How does an antibody grip a surface that mixes exposed backbone, aromatic rings and closely spaced charges? Backbone needs hydrogen-bond partners, rings need something to lie against, and a charge that suits one neighbour may repel the next. This is the problem posed by our target, a bacterial AraC-type arabinose-binding/dimerisation domain-containing protein. Every structure and every shift in binding here comes from computation, not measurement.

The target sequence is: MLVELGKYKNLSEKDISEILMKEGFKRVYVWEDYPGSYYPEHSHEFYSAHIVLEGEIKIKTSEGEFVFRKGDRFDVEKGEIHSAKIGPKGCRYIVGEK

The starting antibody Fv is: VH: QVQLVQSGAEVKKPGSSVKVSCKASGGSISNYTFSWVRQAPGQGLEWMGWINAPIGFANYAQKFQGRVIITADESSNTAYMELNSLKSEDTAVYYCAKRGIEEFTPDSETSHNALNIWGQGTMVTVSS VL: DIVLTQTPLSLPVSLGDQASISCRSSQSLLDDDGSNRFHWYLQKPGQSPKLLIYKVSNRASGVPDRFSGSGSGTDFTLKISRVEAEDLGVYFCSQRGSDFVITFGAGTKLELK

Predicted structure:
């Protein structure tokens, strides 16, 4: 799992979306999850990038447990097993899919 | 285009339950979040709750907490709203509506959390 | 829950008039990024609501440019520069707060005099 902390903290949604499109992500969108949402262990058939705009999300992988907040990025590899827990104020984030 | 088609009108007795369906066509519900909104005769709109259909996670307006159950079934491409312990004041048209997604591609929709596609509505009448 | 107060509740007009509808929020709707999750819907007689304006000022697909939205924080306005017969119906403002709860204003009925 690729992790970049704080790199996007001072960038707009538009700036971040342009960065992801230039990196070759084919679908770039904003997603919002309710406080306390839980994604059980799963994987995807694609590579995905996630940049937190607001709130927080906790991700568990075989490598450990990570909490991401505004300006943080985490990428999930194709086939990488992970679970997610949304923080008490929800989470809004940009998703890029390849 | 995505379309939402709801189940037909229902007449219910007080104390019973109703389950309204909302079938999506032209797209998979696994890509969407749905809200349920009701409208009593001659009244305004009242949000009941929403569901993240892919994971089955729902959240409810405080007024309906404990009485409403919102679910989704990927295999039938259908979302559901069940309202229990019906009262006469639950007489309303019940709508399902899809949340728009902010996409940053040339052809993307820009509805930004607004409810951009609505079902035709389901009239539920509660009378003795 | 955030309360949205619409004024007026009834707005009688003649075709060709300019119309203005106000919506006031009980709390600021400004997010940390300076945006507002505030929307307008139109419900024509016998129809489901339809999205009209999203994020304060952006017209939904197919909405004519005679519709405009403005405002920030607590005060929002919908204007129709020249009312046409197809514009008649009930207008609802709507918001999604930081708690992800959606609320609606009571509605403004735009109707012929």
């Amino acid at each position: 799992m690729l992790v970049e902390l704080g790199k996007y903290k001072n960038l707009s949604e538009k700036d971040i979306s342009e960065i992801l499109m230039k990196e070759g992500f084919k679908r770039v969108y904003v997603w919002e999850d309710y406080p306390g949402s839980y994604y059980p262990e799963h994987s995807h058939e694609f590579y995905s990038a996630h940049i937190v705009l607001e709130g927080e999300i906790k991700i568990k992988t075989s490598e450990g447990e990570f909490v991401f907040r505004k300006g943080d990025r985490f990428d999930v590899e194709k086939g990488e097993i992970h679970s997610a827990k949304i923080g008490p104020k929800g989470c809004r984030y940009i998703v890029g899919e390849k | 285009q995505v379309q939402l088609v709801q189940s037909g009108a229902e007449v219910k007795k007080p104390g019973s339950s109703v389950k309204v369906s909302c079938k999506a066509s032209g797209g998979s519900i696994s890509n969407y979040t749905f809200s349920w909104v009701r409208q009593a005769p001659g009244q305004g709109l009242e949000w009941m709750g929403w569901i993240n259909a892919p994971i089955g996670f729902a959240n409810y307006a405080q007024k309906f907490q404990g009485r409403v159950i919102i679910t989704a079934d990927e295999s039938s491409n259908t979302a559901y709203m069940e309202l229990n312990s019906l009262k006469s004041e639950d007489t309303a048209v019940y709508y399902c509506a899809k949340r728009g997604i902010e996409e940053f591609t040339p052809d993307s929709e820009t509805s930004h959390n607004a409810l951009n596609i609505w079902g035709q509505g389901t009239m539920v009448t509660v009378s003795s | 829950d955030i309360v949205l107060t619409q004024t007026p509740l009834s707005l009688p007009v003649s075709l060709g008039d300019q119309a203005s509808i106000s919506c006031r929020s009980s709390q600021s709707l400004l997010d940390d990024d300076g945006s507002n999750r505030f929307h307008w819907y139109l419900q024509k007689p016998g129809q489901s609501p339809k999205l009209l304006i999203y994020k304060v000022s952006n017209r939904a697909s197919g909405v004519p440019d005679r519709f405009s939205g403005s405002g920030s924080g607590t005060d929002f306005t919908l204007k129709i520069s020249r009312v046409e017969a197809e514009d008649l119906g009930v207008y609802f403002c709507s918001q999604r707060g930081s708690d992800f709860v959606i609320t609606f204003g009571a509605g403004t009925k735009l109707e012929l005099k």

Numbering runs sequentially along each chain. Antibody residues are marked heavy or light, and all others belong to the target. Each variant is compared with the baseline, the best design so far.

At the outset, heavy CDR-H3 runs along the target strand from Arg27 to Glu32. Heavy CDR-H2 meets Tyr34 and Tyr39, while the light chain brings two arginines to Glu32.

## Heavy E102T

If I introduce heavy E102T, does predicted binding go down? Yes, it drops. Heavy Glu102, in CDR-H3, rests against Val30 and shares a backbone hydrogen bond with it, but also sits near the like charge of Glu13. Threonine removes that charge, yet the antibody can no longer be placed reliably. Any relief from repulsion seems to be outweighed.

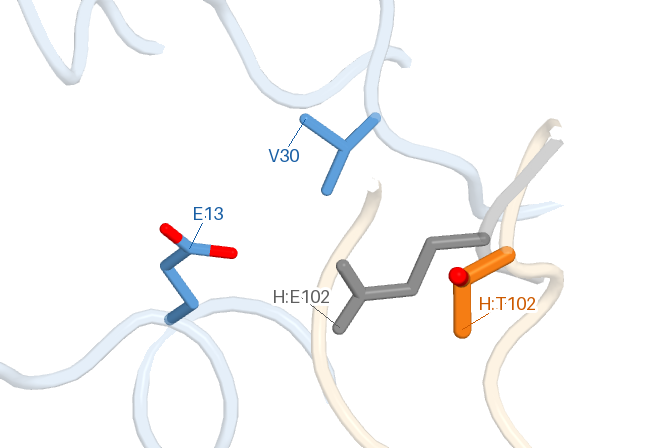
Heavy E102T is shown with the old side chain in gray, the new one in orange, and target Glu13 and Val30 in blue. Dashes in these pictures mark polar contacts in a single prediction; the text goes by what most predictions agree on, which may be fewer bonds.

## Heavy E102A

Does heavy E102A favour binding or disfavour it? The prediction disfavours it. Alanine lacks threonine's branch and could in principle keep the backbone bond to Val30, but again no dependable complex emerges. Branching alone cannot explain both results, so perhaps the longer glutamate side chain provides useful packing.

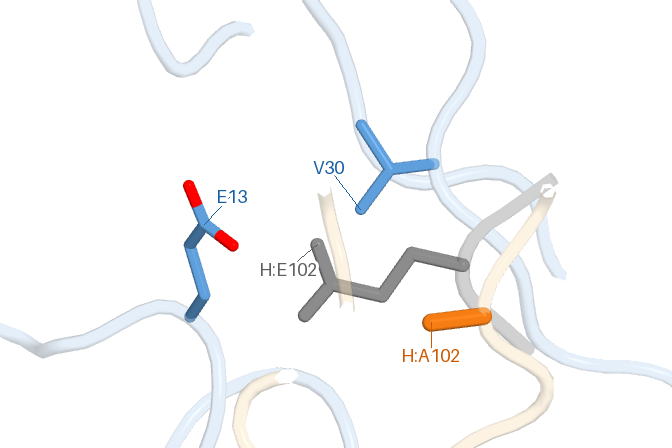
Heavy E102A appears beside target Glu13 and Val30.

## Heavy E102P

How does predicted affinity change with heavy E102P? It falls. Proline restricts the backbone and has no amide hydrogen, both awkward for pairing with a strand, although its contacts here are uncertain. All three substitutions give up the glutamate that lies against Val30, which may be their common cost.

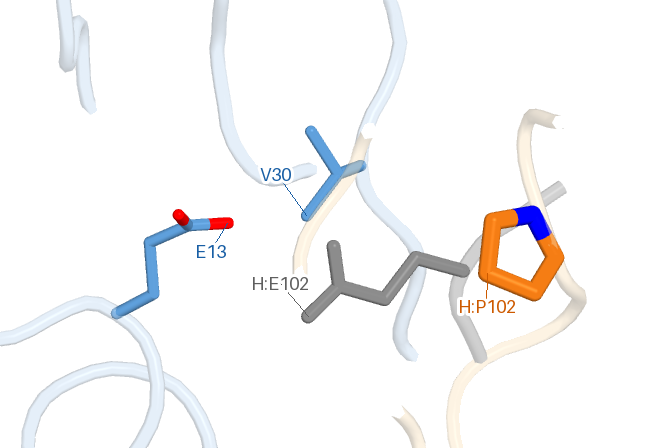
Heavy E102P is drawn with target Glu13 and Val30.

## Heavy N59Y

So if I introduce heavy N59Y, is binding expected to weaken? Yes, it is. Heavy Asn59, in CDR-H2, lies against Tyr34 in a target loop. A tyrosine might stack there, but the variant has no trustworthy bound arrangement. With heavy Trp50 and heavy Phe57 already around Tyr34, another ring may crowd the site.

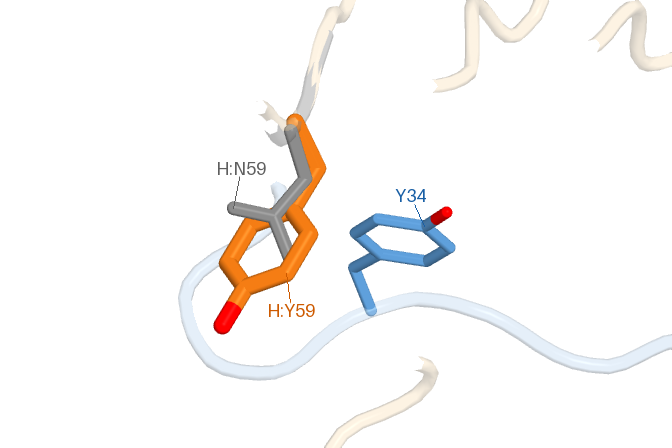
Heavy N59Y is overlaid on the earlier design's pose, next to target Tyr34.

## Heavy H112F

Does heavy H112F help binding or hinder it? It helps, by the prediction. Heavy His112, in CDR-H3, has no consistent target contact, whereas phenylalanine settles against Arg92. An aromatic face suits the flat, positive end of an arginine, which plausibly explains the gain even though light Phe100 loses touch with Asp33. This variant becomes the baseline.

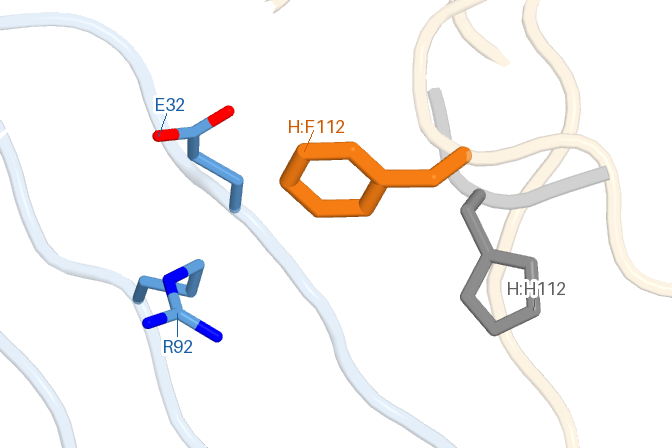
Heavy H112F is shown with target Glu32 and Arg92.

## Heavy R99Y

What happens to predicted affinity with heavy R99Y? It falls steeply. Heavy Arg99, in CDR-H3, hydrogen-bonds to the backbone of Glu32. With tyrosine the docking becomes uncertain. A rigid ring probably cannot put a hydrogen-bond donor where the long, flexible arginine does.

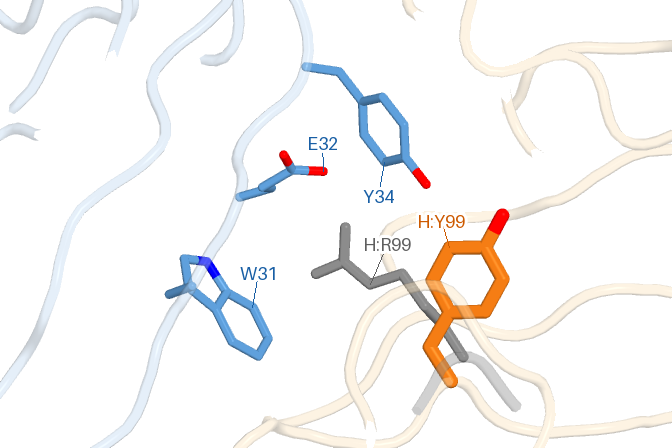
Heavy R99Y appears with target Trp31, Glu32 and Tyr34.

## Heavy E102W and light R96V

If I introduce heavy E102W and light R96V together, does computed binding go down? Yes, sharply. Tryptophan puts a bulky ring where heavy Glu102 meets Val30, while valine cannot make the salt bridge from light Arg96, in CDR-L3, to Glu32. Either could be costly, but with both changed and no reliable structure, we cannot divide the blame.

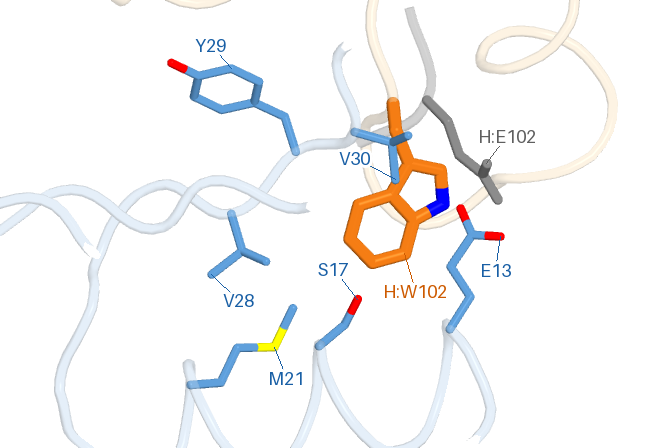
Heavy E102W is drawn among target Glu13, Ser17, Met21, Val28, Tyr29 and Val30.

## Heavy F104G

Does heavy F104G favour binding or disfavour it? The calculation strongly disfavours it. Heavy Phe104, in CDR-H3, nestles against Ser17 on a target helix and Val28 and Val30 on the strand, while its backbone bonds to Val28. Glycine leaves the complex ill defined, probably because it both removes the ring from this largely nonpolar patch and loosens the loop.

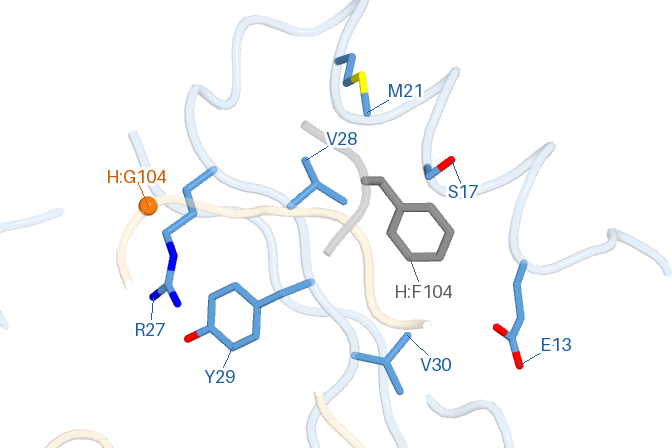
Heavy F104G is overlaid on the earlier design's pose, with target residues including Ser17, Val28 and Val30.

## Heavy T105A

How does predicted affinity respond to heavy T105A? It falls a long way. Heavy Thr105, in CDR-H3, only grazes Met21, Lys26, Arg27 and Val28 in the baseline, yet the alanine variant finds no convincing placement. These contacts do not explain so large a loss. Threonine's preference for an extended backbone may help shape the loop.

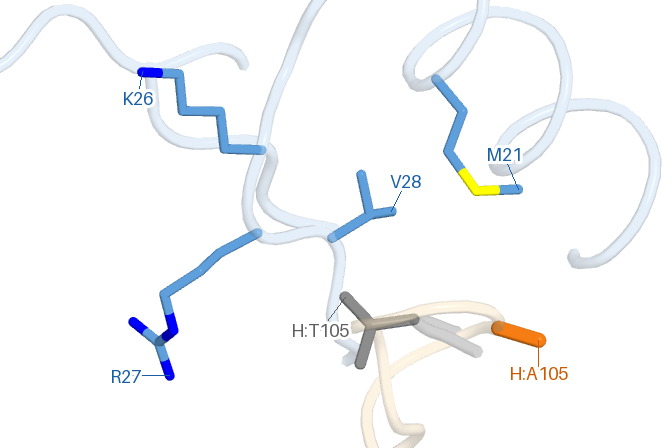
Heavy T105A is shown near target Met21, Lys26, Arg27 and Val28.

## Heavy P54F

So if I introduce heavy P54F, does modelled binding go down? No, it goes up substantially. Heavy Pro54, in CDR-H2, makes no lasting contact, but phenylalanine reaches Tyr39. Ring against ring is the likely benefit, though releasing proline's backbone constraint may contribute. The mutation joins heavy H112F in the baseline.

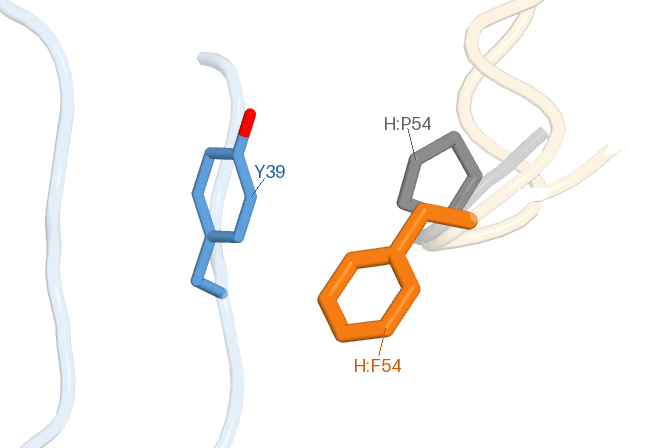
Heavy P54F appears beside target Tyr39.

## Heavy N52W

Does heavy N52W work for binding or against it? Heavily against it, in the prediction. In the baseline, heavy Asn52 of CDR-H2 hydrogen-bonds to Tyr39. Tryptophan trades that bond for packing against Trp31 and Tyr39, and light Phe100 loses contact with Gly90. This position seems to need a small, well-aimed polar group more than extra surface.

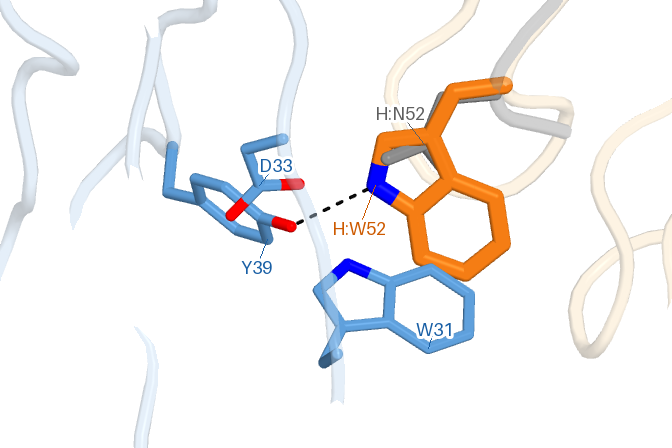
Heavy N52W is drawn with target Trp31, Asp33 and Tyr39.

## Light R96F

What does light R96F do to predicted affinity? It lowers it greatly. Phenylalanine cannot replace the salt bridge from light Arg96 to Glu32, and the binding geometry becomes doubtful. Here the arginine is changed alone, which supports the inference that Glu32 needs a positive partner at this position.

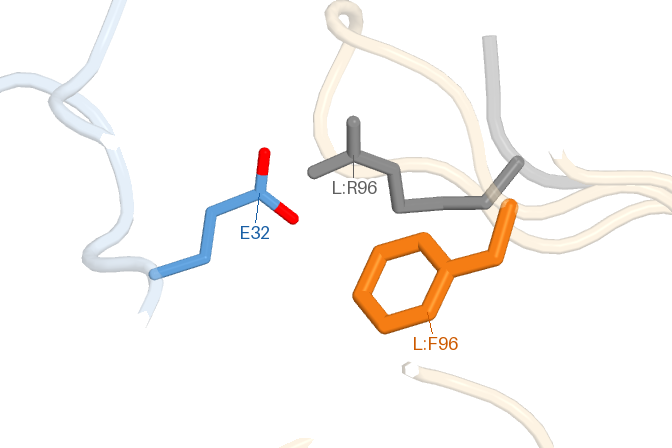
Light R96F is overlaid on the earlier design's pose, beside target Glu32.

## Heavy I55N and heavy F104Y

If I combine heavy I55N with heavy F104Y, does predicted binding go down? No, it goes up. Heavy Ile55, in CDR-H2, simply leans on Tyr39. Asparagine keeps that contact and adds hydrogen bonds to Ser37 and the backbone of Tyr38. Heavy Tyr104 preserves the phenylalanine's packing and backbone bond, while also touching Glu13 and hydrogen-bonding to it.

Elsewhere, heavy Thr105 gains a backbone bond to Val28, while heavy Glu103 loses contact with Tyr29 and light Phe100 with Gly90. Both mutations add polar bonds while keeping their own packing, a plausible source of the gain, but neither can be credited alone. Both enter the baseline.

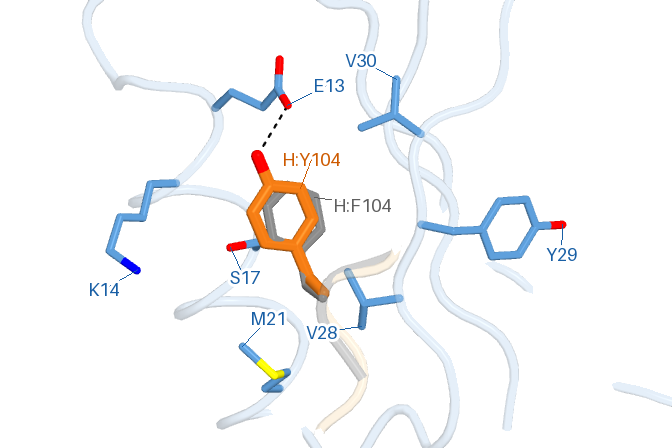
Heavy F104Y is shown among target residues including Glu13, Ser17, Val28 and Val30.

## Light F100A

Does light F100A favour binding or disfavour it? It is predicted to disfavour it severely. Light Phe100, in CDR-L3, spreads across Glu32, Tyr34, Pro35 and Lys89, whereas alanine reaches only Tyr34. Heavy Phe57 and heavy Asn59 also lose their hold on Tyr34, suggesting that this ring helps seat the target loop against both chains.

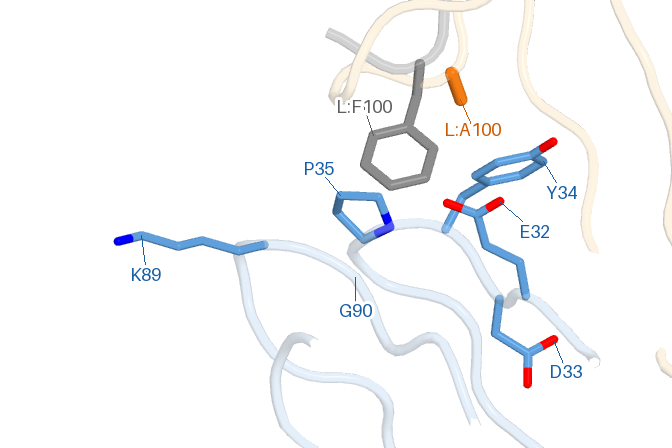
Light F100A appears with target Glu32, Asp33, Tyr34, Pro35, Lys89 and Gly90.

## Light D32E

How does predicted affinity change with light D32E? It holds about steady. Light Asp32, in CDR-L1, sits near the like charge of Glu54, and so does the longer glutamate, presumably leaving any repulsion in place. Heavy Glu103 regains contact with Tyr29 without a clear benefit, so the mutation is not kept.

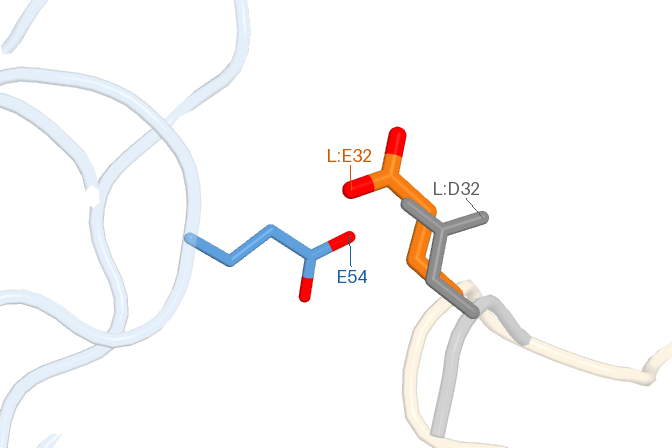
Light D32E is drawn beside target Glu54.

## What the target asks of a binder

The best design carries heavy P54F, I55N, F104Y and H112F. It is predicted to bind far better than the start, with a confidently modelled interface.

Its sequence is: VH: QVQLVQSGAEVKKPGSSVKVSCKASGGSISNYTFSWVRQAPGQGLEWMGWINAFNGFANYAQKFQGRVIITADESSNTAYMELNSLKSEDTAVYYCAKRGIEEYTPDSETSFNALNIWGQGTMVTVSS VL: DIVLTQTPLSLPVSLGDQASISCRSSQSLLDDDGSNRFHWYLQKPGQSPKLLIYKVSNRASGVPDRFSGSGSGTDFTLKISRVEAEDLGVYFCSQRGSDFVITFGAGTKLELK

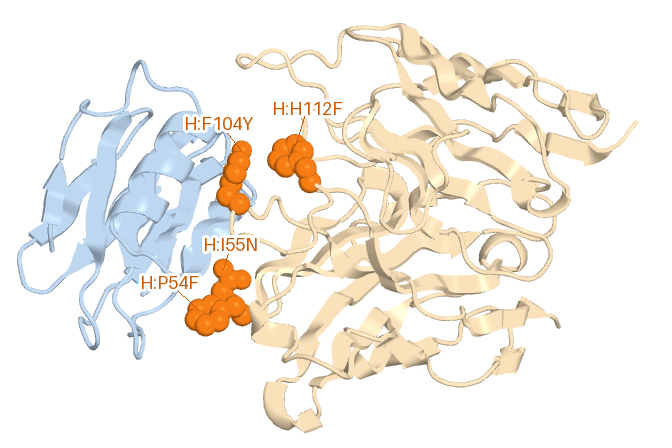
The whole final complex shows the target in pale blue and the antibody in pale orange, with side chains that differ from the start as orange spheres.

The predictions favour a CDR-H3 that pairs its backbone with Val28 and Val30, keeping glutamate at heavy 102, an aromatic ring at heavy 104 and threonine at heavy 105. At Glu32, they favour arginine at light 96 for the charge and at heavy 99 for the backbone. They reward phenylalanine at heavy 54 against Tyr39, at heavy 112 against Arg92, and at light 100 across Tyr34 and Pro35. Small polar asparagines suit heavy 52 and heavy 59, and also heavy 55 when accompanied by tyrosine at heavy 104.

The same predictions advise against stripping away the anchoring rings, replacing those arginines with uncharged side chains, or putting bulky rings at heavy 52 and heavy 59. New aromatic surface fares best where the old residue has no steady contact to lose.